The target is a zinc finger CHC2-type domain-containing protein from Pseudomonadota, possibly just one domain of it.

Target sequence: MARIPDDELNRLKSEISVQRLAEAAGIELKRHGADLIGLCPFHDDHEPSLVISPKKNLWHCLGACQTGGSVIDWVMKREGISFRHAVERLRTDVSSLSR

Starting nanobody, numbered sequentially along the chain: QVQLQESGGGLVQAGGSLRLSCAASGNTDSVDSMGWYRQAPGKEREFVAAISISGVTGYADSVKGRFTISRDNAKNTVYLQMNSLKPEDTAVYYCASLYSDYWGQGTQVTVSS

Here is the predicted structure of the unmutated complex.
């Protein structure tokens, strides 16, 4: 089983925007200081609990589900797939969008 | 490397108040969203409250209206004001950095009836 190189993980985390992924998922984001906030897509909540840091390109739910991380963690959680599958999905999506 | 140090725990009567502090030291530029978690004997660790760098807050339902999280970014310190304490609030309270997965060692809160 081949190990995913650290520099490739860092490239995916820097090139793919958590904000863009959230917007593509239909989440309405509102700026609050250095953060963006919206409704968390990973639990049924009526108040904004999703916090995105555009500077760090990270997300976290401050509400019930208490999950977060990078774009890789987003894809893992959104699609219910493994880390390896999420990385492969992101490799494919980046390539498609770069066209 | 970030070190998180909790303080302010202790023994208090039901209905009383305590204020917990969490001071961050070391490479504090990596500190962003912070939270409080608690673990009672024989139970899993549970979320209490969290606060982002810009002051966005979230609370567990069991503490809403009684607990208030706040932060002083100049001092790299996060606070948990706990009012109307109940015996079921008895636990070890941990401070944590949510993005960087740093944890404090915990402070004991005991609420007697």
């Amino acid at each position: 089983m081949a190990r995913i190189p650290d520099d490739e993980l860092n490239r995916l985390k820097s090139e793919i925007s958590v904000q863009r992924l959230a917007e593509a998922a239909g989440i309405e984001l509102k700026r609050h200081g250095a953060d963006l906030i919206g409704l968390c897509p990973f639990h049924d909540d009526h108040e904004p609990s999703l916090v995105i840091s555009p500077k760090k390109n990270l997300w976290h739910c401050l509400g019930a589900c208490q999950t977060g991380g990078s774009v890789i963690d987003w894809v893992m959680k959104r699609e219910g797939i493994s880390f390896r599958h999420a990385v492969e999905r992101l490799r494919t999506d980046v390539s498609s969008l770069s066209r | 490397q970030v070190q998180l140090q909790e303080s302010g725990g202790g023994l208090v009567q039901a209905g009383g108040s305590l204020r917990l502090s969490c001071a961050a030291s070391g490479n504090t530029d990596s500190v962003d969203s912070m939270g409080w978690y608690r673990q009672a004997p024989g139970k899993e660790r549970e979320f209490v409250a969290a606060i982002s760098i810009s002051g966005v807050t979230g609370y567990a339902d069991s503490v809403k209206g009684r607990f208030t999280i706040s932060r002083d970014n100049a001092k790299n310190t996060v606070y948990l004001q706990m009012n109307s304490l109940k015996p079921e609030d008895t636990a070890v309270y941990y401070c944590a950095s949510l993005y960087s997965d740093y944890w404090g060692q915990g402070t004991q809160v005991t609420v007697s009836s």

Every structure and binding effect here is computed rather than measured.

The first variant swaps binder Val56 to Arg in CDR2, where valine packs against target His32, Ile37, Val51 and Leu62. If the binder takes on this swap, its engagement will likely be severely impaired, so the starting design remains the parent sequence. No reliable pose emerges, perhaps because a long, charged side chain suits this largely hydrophobic patch poorly.

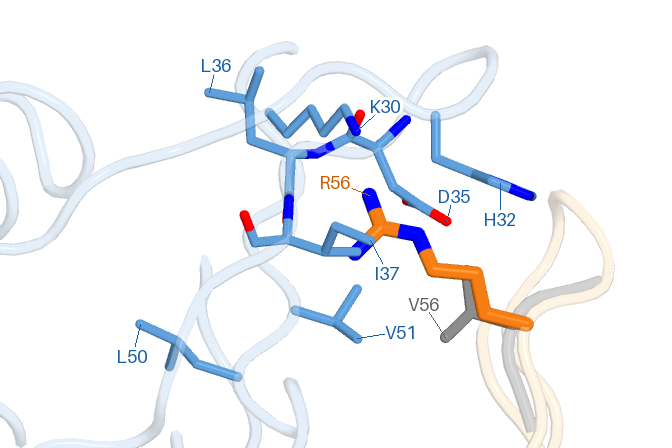
Val56 to Arg, overlaid on the parent pose near target His32, Ile37 and Val51, with the old side chain gray, the new one orange and the target blue. Only one of the repeated predictions is pictured each time, with dashes for its possible hydrogen bonds; the discussion ignores those that don't recur across predictions.

Binder Ser52, which hydrogen-bonds to target Asp35, goes to Tyr. Our model estimates that this greatly diminishes binding, and the swap is dropped. The complex cannot be placed with confidence; the ring may be too large for the space.

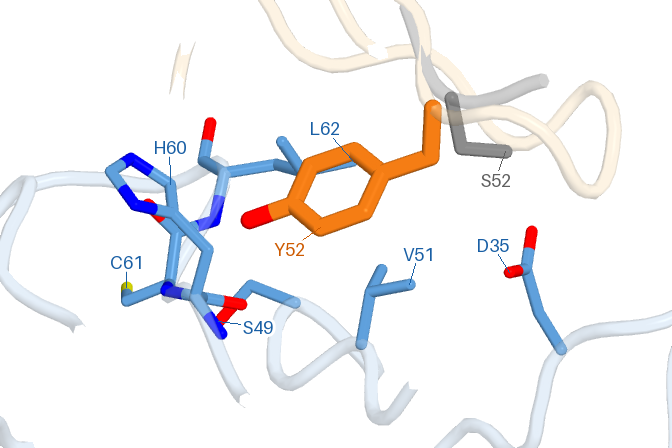
Ser52 to Tyr, overlaid on the parent pose near target Asp35, Val51 and Leu62.

Next, binder Ser52 goes to Lys and Tyr99 to Thr. The serine bonds to target Asp35, while the CDR3 tyrosine rests on target Leu58, Trp59 and His60. The variant is likely far looser than the parent sequence, which stays. Without a dependable pose, crowding at 52 cannot be separated from loss of the ring at 99.

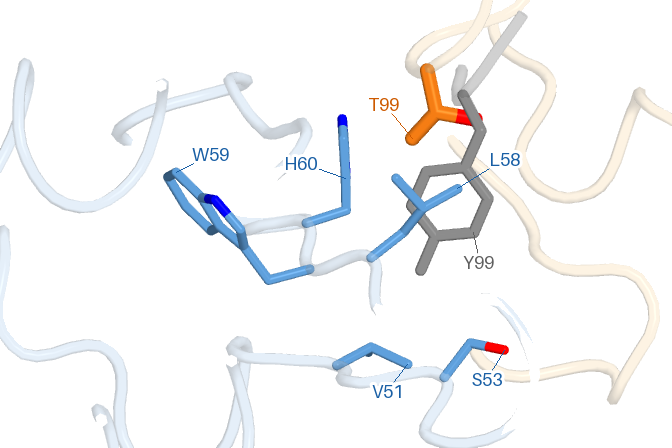
Tyr99 to Thr, with target Leu58, Trp59 and His60.

In CDR1, binder Ser30 grazes target Lys56 and is swapped to Asp. The predicted consequence is strengthened binding, and this becomes the parent sequence. Asp30 also only grazes Lys56, and binder Asp32 loses its salt bridge to that lysine. General charge attraction may help, but the contacts do not explain the gain.

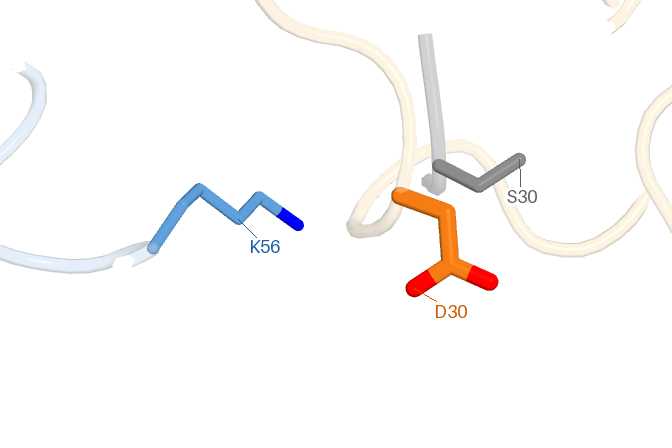
Ser30 to Asp, with target Lys56.

Binder Val31, also in faint contact with target Lys56, goes to Thr. With this swap, engagement will likely be enhanced, and it is kept. Thr31 makes no lasting contact, but binder Asp32 regains its bridge to Lys56 and no longer sits close to the like-charged target Asp35. The benefit may come from repositioning the loop.

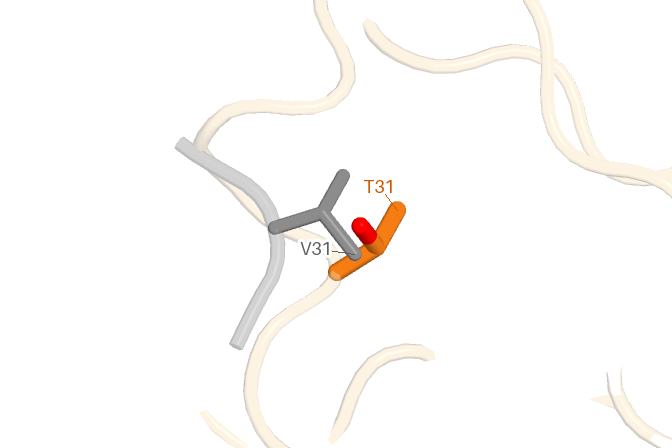
Val31 to Thr, with no target residue close enough to draw.

Binder Tyr99, lying against target Leu58, Trp59 and His60, goes to Phe. Our model estimates diminished binding, so tyrosine stays. Phenylalanine touches the same residues, leaving the cost of removing the hydroxyl unexplained.

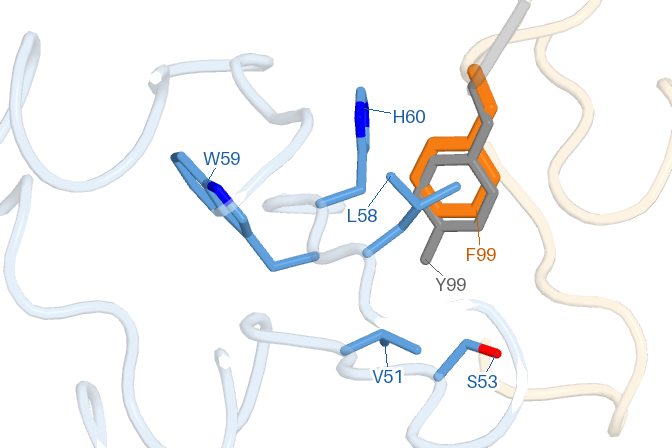
Tyr99 to Phe, with target Leu58, Trp59 and His60.

Another variant swaps binder Tyr99 to Ala at that same target strand. It is likely much looser than the parent sequence and is set aside. No credible pose is found, suggesting that the ring supplies packing a methyl group cannot.

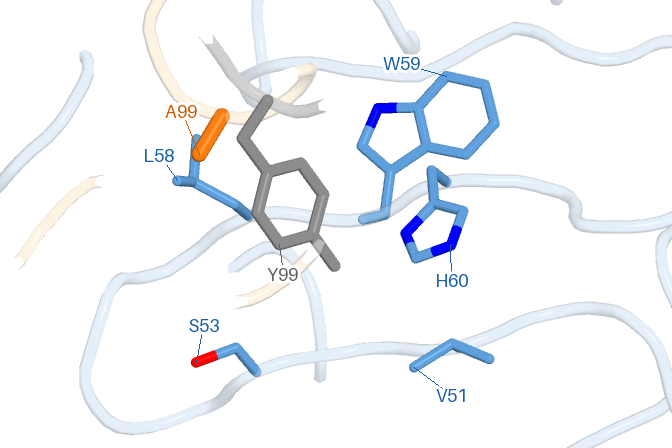
Tyr99 to Ala, with target Leu58, Trp59 and His60.

Binder Ser100, a CDR3 residue without steady target contact, goes to Glu. The computed consequence is stronger binding, and the swap is carried forward. Glu100 forms a salt bridge with target Lys56, the probable source of the gain. Binder Tyr99 meanwhile trades contact with target His60 for target Ser53.

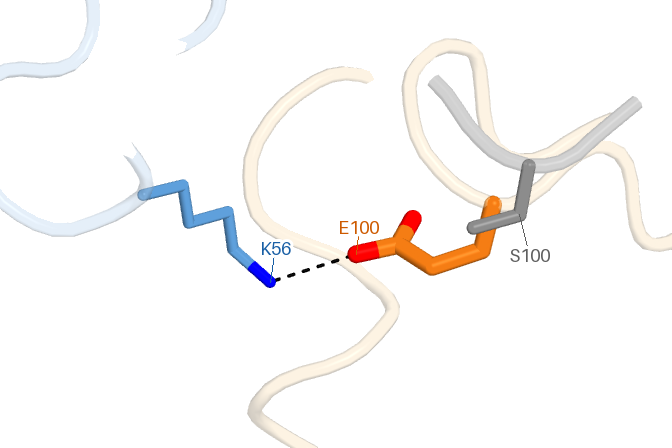
Ser100 to Glu, with target Lys56.

The next variant combines binder Val56 to Phe with Asp101 to Gly. The valine now packs on target His32, Val51 and Leu62; the aspartate has no stable partner. If the binder takes on both, its engagement will likely be enhanced, making this the parent sequence. Phe56 covers target His32, Ile37, Pro48 and Val51, while Gly101 stays out of contact. Binder Ala50 picks up target Leu62, binder Ser54 meets target Gly33, and Tyr99 regains target His60. Fuller hydrophobic packing is a plausible reason, though neither swap is tested alone.

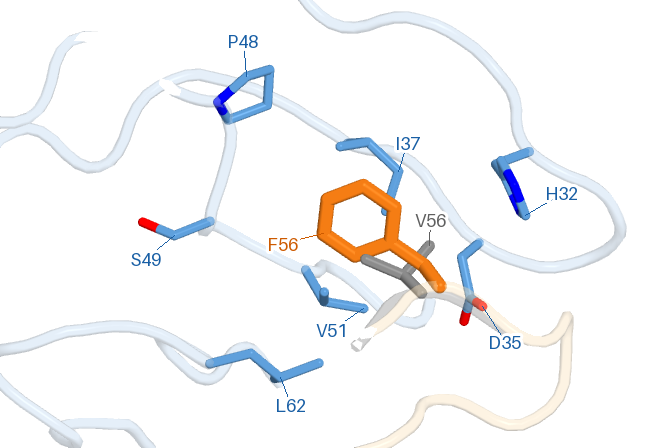
Val56 to Phe, with target His32, Ile37, Pro48 and Val51.

Binder Ser33, which has no steady contact, goes to Leu, and Ser52, bonded to target Asp35, goes to Thr. Our model estimates little change in binding, and the pair is not adopted. Leu33 packs on target Val51, His60 and Leu62, and binder Phe56 and Tyr99 gain contacts. However, Thr52 only brushes the target, without the Asp35 bond, and binder Ser54 loses its hydrogen bonds to target His32. Gains and losses may cancel.

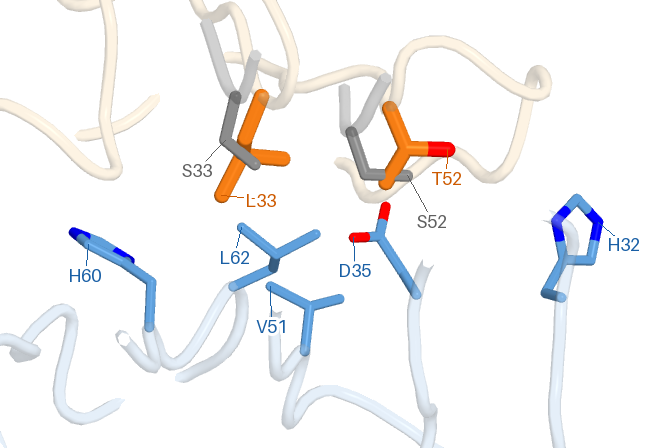
Ser52 to Thr and Ser33 to Leu, with target Asp35, Val51, His60 and Leu62.

Binder Tyr99 to Phe is tried in the current background, where tyrosine touches target Ser53, Leu58, Trp59 and His60. The variant is likely looser than the parent sequence and is dropped. The ring keeps those contacts, but binder Asp32 now lies near target Asp35, so repulsion may contribute.

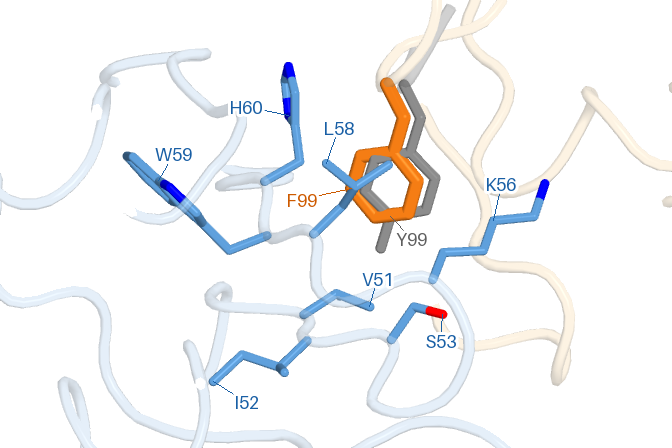
Tyr99 to Phe, with target Ser53, Leu58, Trp59 and His60.

Four binder swaps then come together: Ser33 to Leu, Ser52 to Thr, Ile53 to Arg and Tyr99 to Phe. Beforehand, Ser33 has no steady partner, Ser52 bonds to target Asp35, Ile53 skims target Ala34 and Asp35, and Tyr99 packs on target Ser53, Leu58, Trp59 and His60. The predicted consequence is strengthened binding, and all four enter the parent sequence.

Leu33 packs on target His60 and Leu62, Thr52 on target Val51, and Phe99 adds target Lys56 to the tyrosine's contacts. Binder Phe56 reaches target Leu62. Arg53 holds no steady contact, and binder positions 52 and 54 lose their bonds to Asp35. Broader packing may outweigh those bonds, but no single swap can be credited. Since Phe99 alone is predicted to hurt, its effect may depend on the accompanying changes.

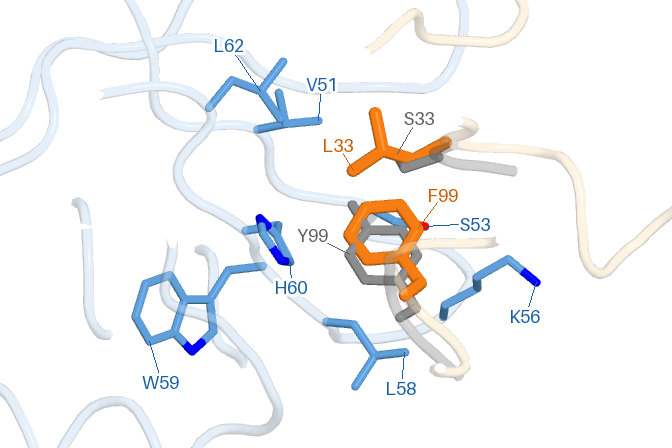
Tyr99 to Phe and Ser33 to Leu, with target Lys56, Leu58, Trp59, His60 and Leu62.

Binder Gly55, at the fringe of target His32, goes to Leu. With this swap, engagement will likely be preserved, and the parent sequence stands. Leucine makes equally faint contact, so its bulk apparently goes unused.

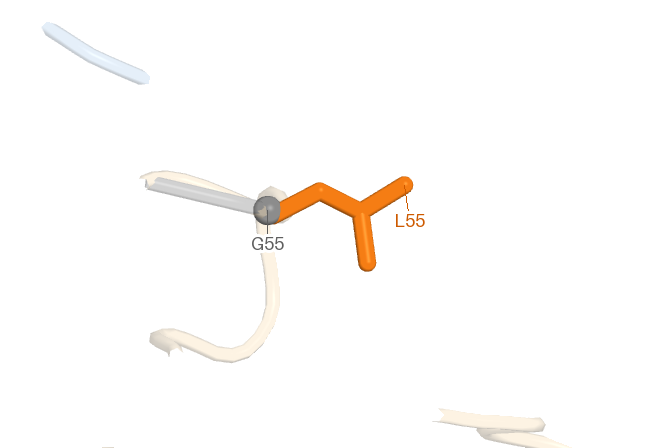
Gly55 to Leu, with no target residue close enough to draw.

Binder Ser54, which packs on target His32 and hydrogen-bonds to its side chain and backbone, goes to Ala. Our model estimates essentially unchanged binding, and serine is retained. Alanine keeps only the packing, suggesting that these bonds add little net benefit.

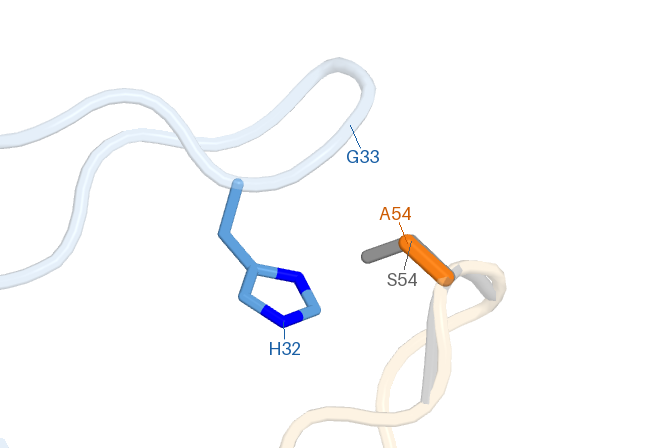
Ser54 to Ala, with target His32 and Gly33.

Binder Thr52, resting on target Val51, goes to Leu, while Ser54, bonded to target His32, goes to Asn. This variant is likely looser than the parent sequence and is not kept. Leu52 touches target Asp35 and Val51, and Asn54 keeps the packing and backbone bond to His32. Binder Phe99 gains Val51, but Phe56 loses both Val51 and target Pro48, and binder Asp32 loses its bridge to target Lys55. The larger side chains may displace Phe56, though either swap could be responsible.

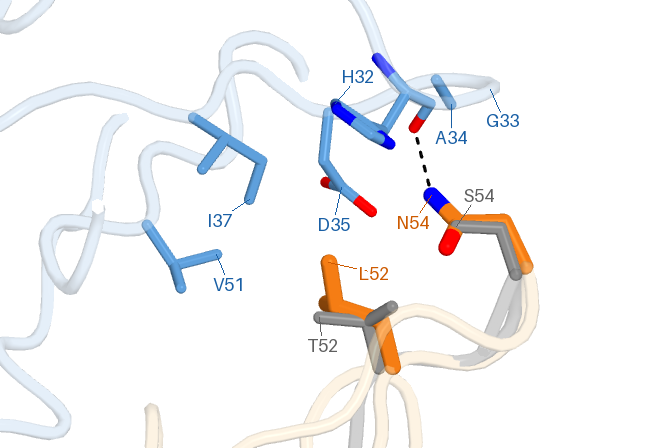
Ser54 to Asn and Thr52 to Leu, with target His32, Asp35 and Val51.

Binder Leu98, which packs against target His60, goes to Phe. The expected consequence is preserved binding, and leucine stays. The ring also packs on His60 and finds no new partner, so either hydrophobic side chain seems adequate.

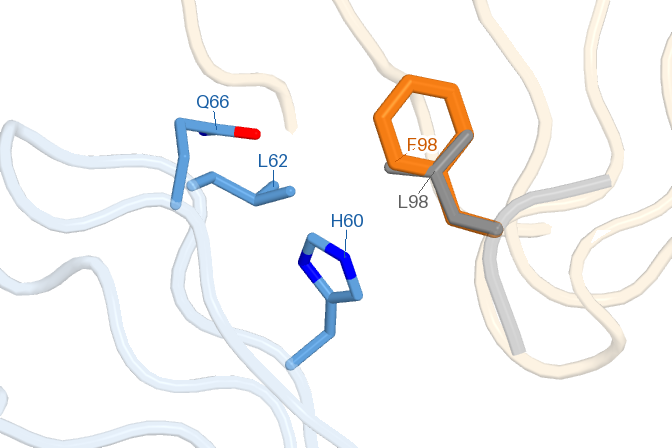
Leu98 to Phe, with target His60, Leu62 and Gln66.

Binder Asp29 goes to Thr and Asp32 to Glu. Asp29 hydrogen-bonds through its backbone to target Lys56, and Asp32 forms salt bridges with target Lys55 and Lys56. If the binder takes on both, its engagement will likely be preserved, and the parent sequence is unchanged. Thr29 keeps the backbone bond. Glu32 loses the bridges and approaches target Asp35, but still packs on Lys56 and gains a hydrogen bond to target Ser53, which may partly compensate.

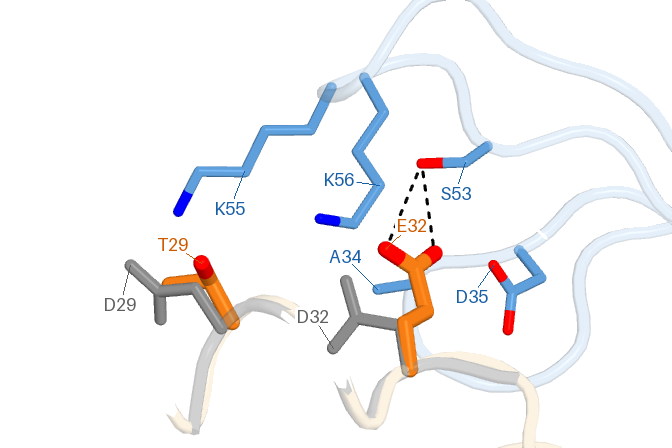
Asp32 to Glu and Asp29 to Thr, with target Asp35, Ser53, Lys55 and Lys56.

The best design is the variant that introduces four swaps together. It carries Asp30, Thr31, Leu33, Thr52, Arg53, Phe56, Phe99, Glu100 and Gly101, and is predicted to bind far better than the start, with a confidently modelled interface.

Final sequence: QVQLQESGGGLVQAGGSLRLSCAASGNTDDTDLMGWYRQAPGKEREFVAAITRSGFTGYADSVKGRFTISRDNAKNTVYLQMNSLKPEDTAVYYCASLFEGYWGQGTQVTVSS

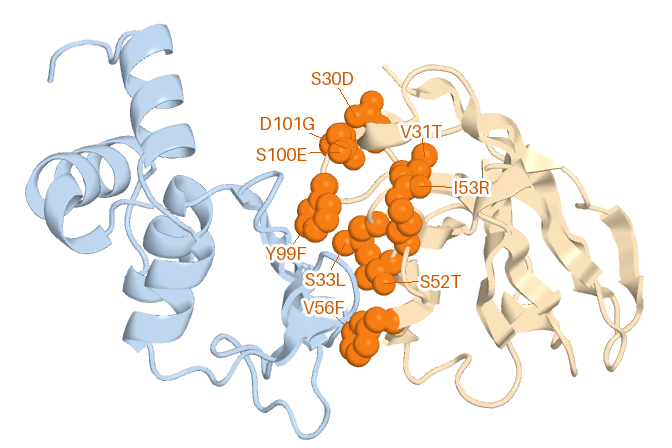
The final complex, with the target pale blue, the binder pale orange and side chains that differ from the start as orange spheres.

The predictions favor a binder that covers the target's exposed strands with hydrophobic side chains. Binder position 56 suits a nonpolar residue, with Phe spanning target His32, Ile37, Pro48, Val51 and Leu62. Position 99 needs an aromatic ring against target Leu58, Trp59 and His60: Tyr is favored in direct comparisons, and Phe succeeds only alongside Leu33, Thr52 and Arg53. Binder Leu33, Ala50 and Leu98 extend the packing around target His60 and Leu62, while framework Tyr37 and Phe47 meet target Gln66.

Near target Lys55 and Lys56, the predictions favor acidic binder residues, particularly Glu100 and Asp30, with Asp32 bridging both lysines and Thr31 possibly positioning the loop. Binder position 52 is best kept small, as Ser or Thr, while 54 tolerates Ala and 55 tolerates Leu. The swaps to avoid are Arg at 56, bulky residues at 52 and small ones at 99.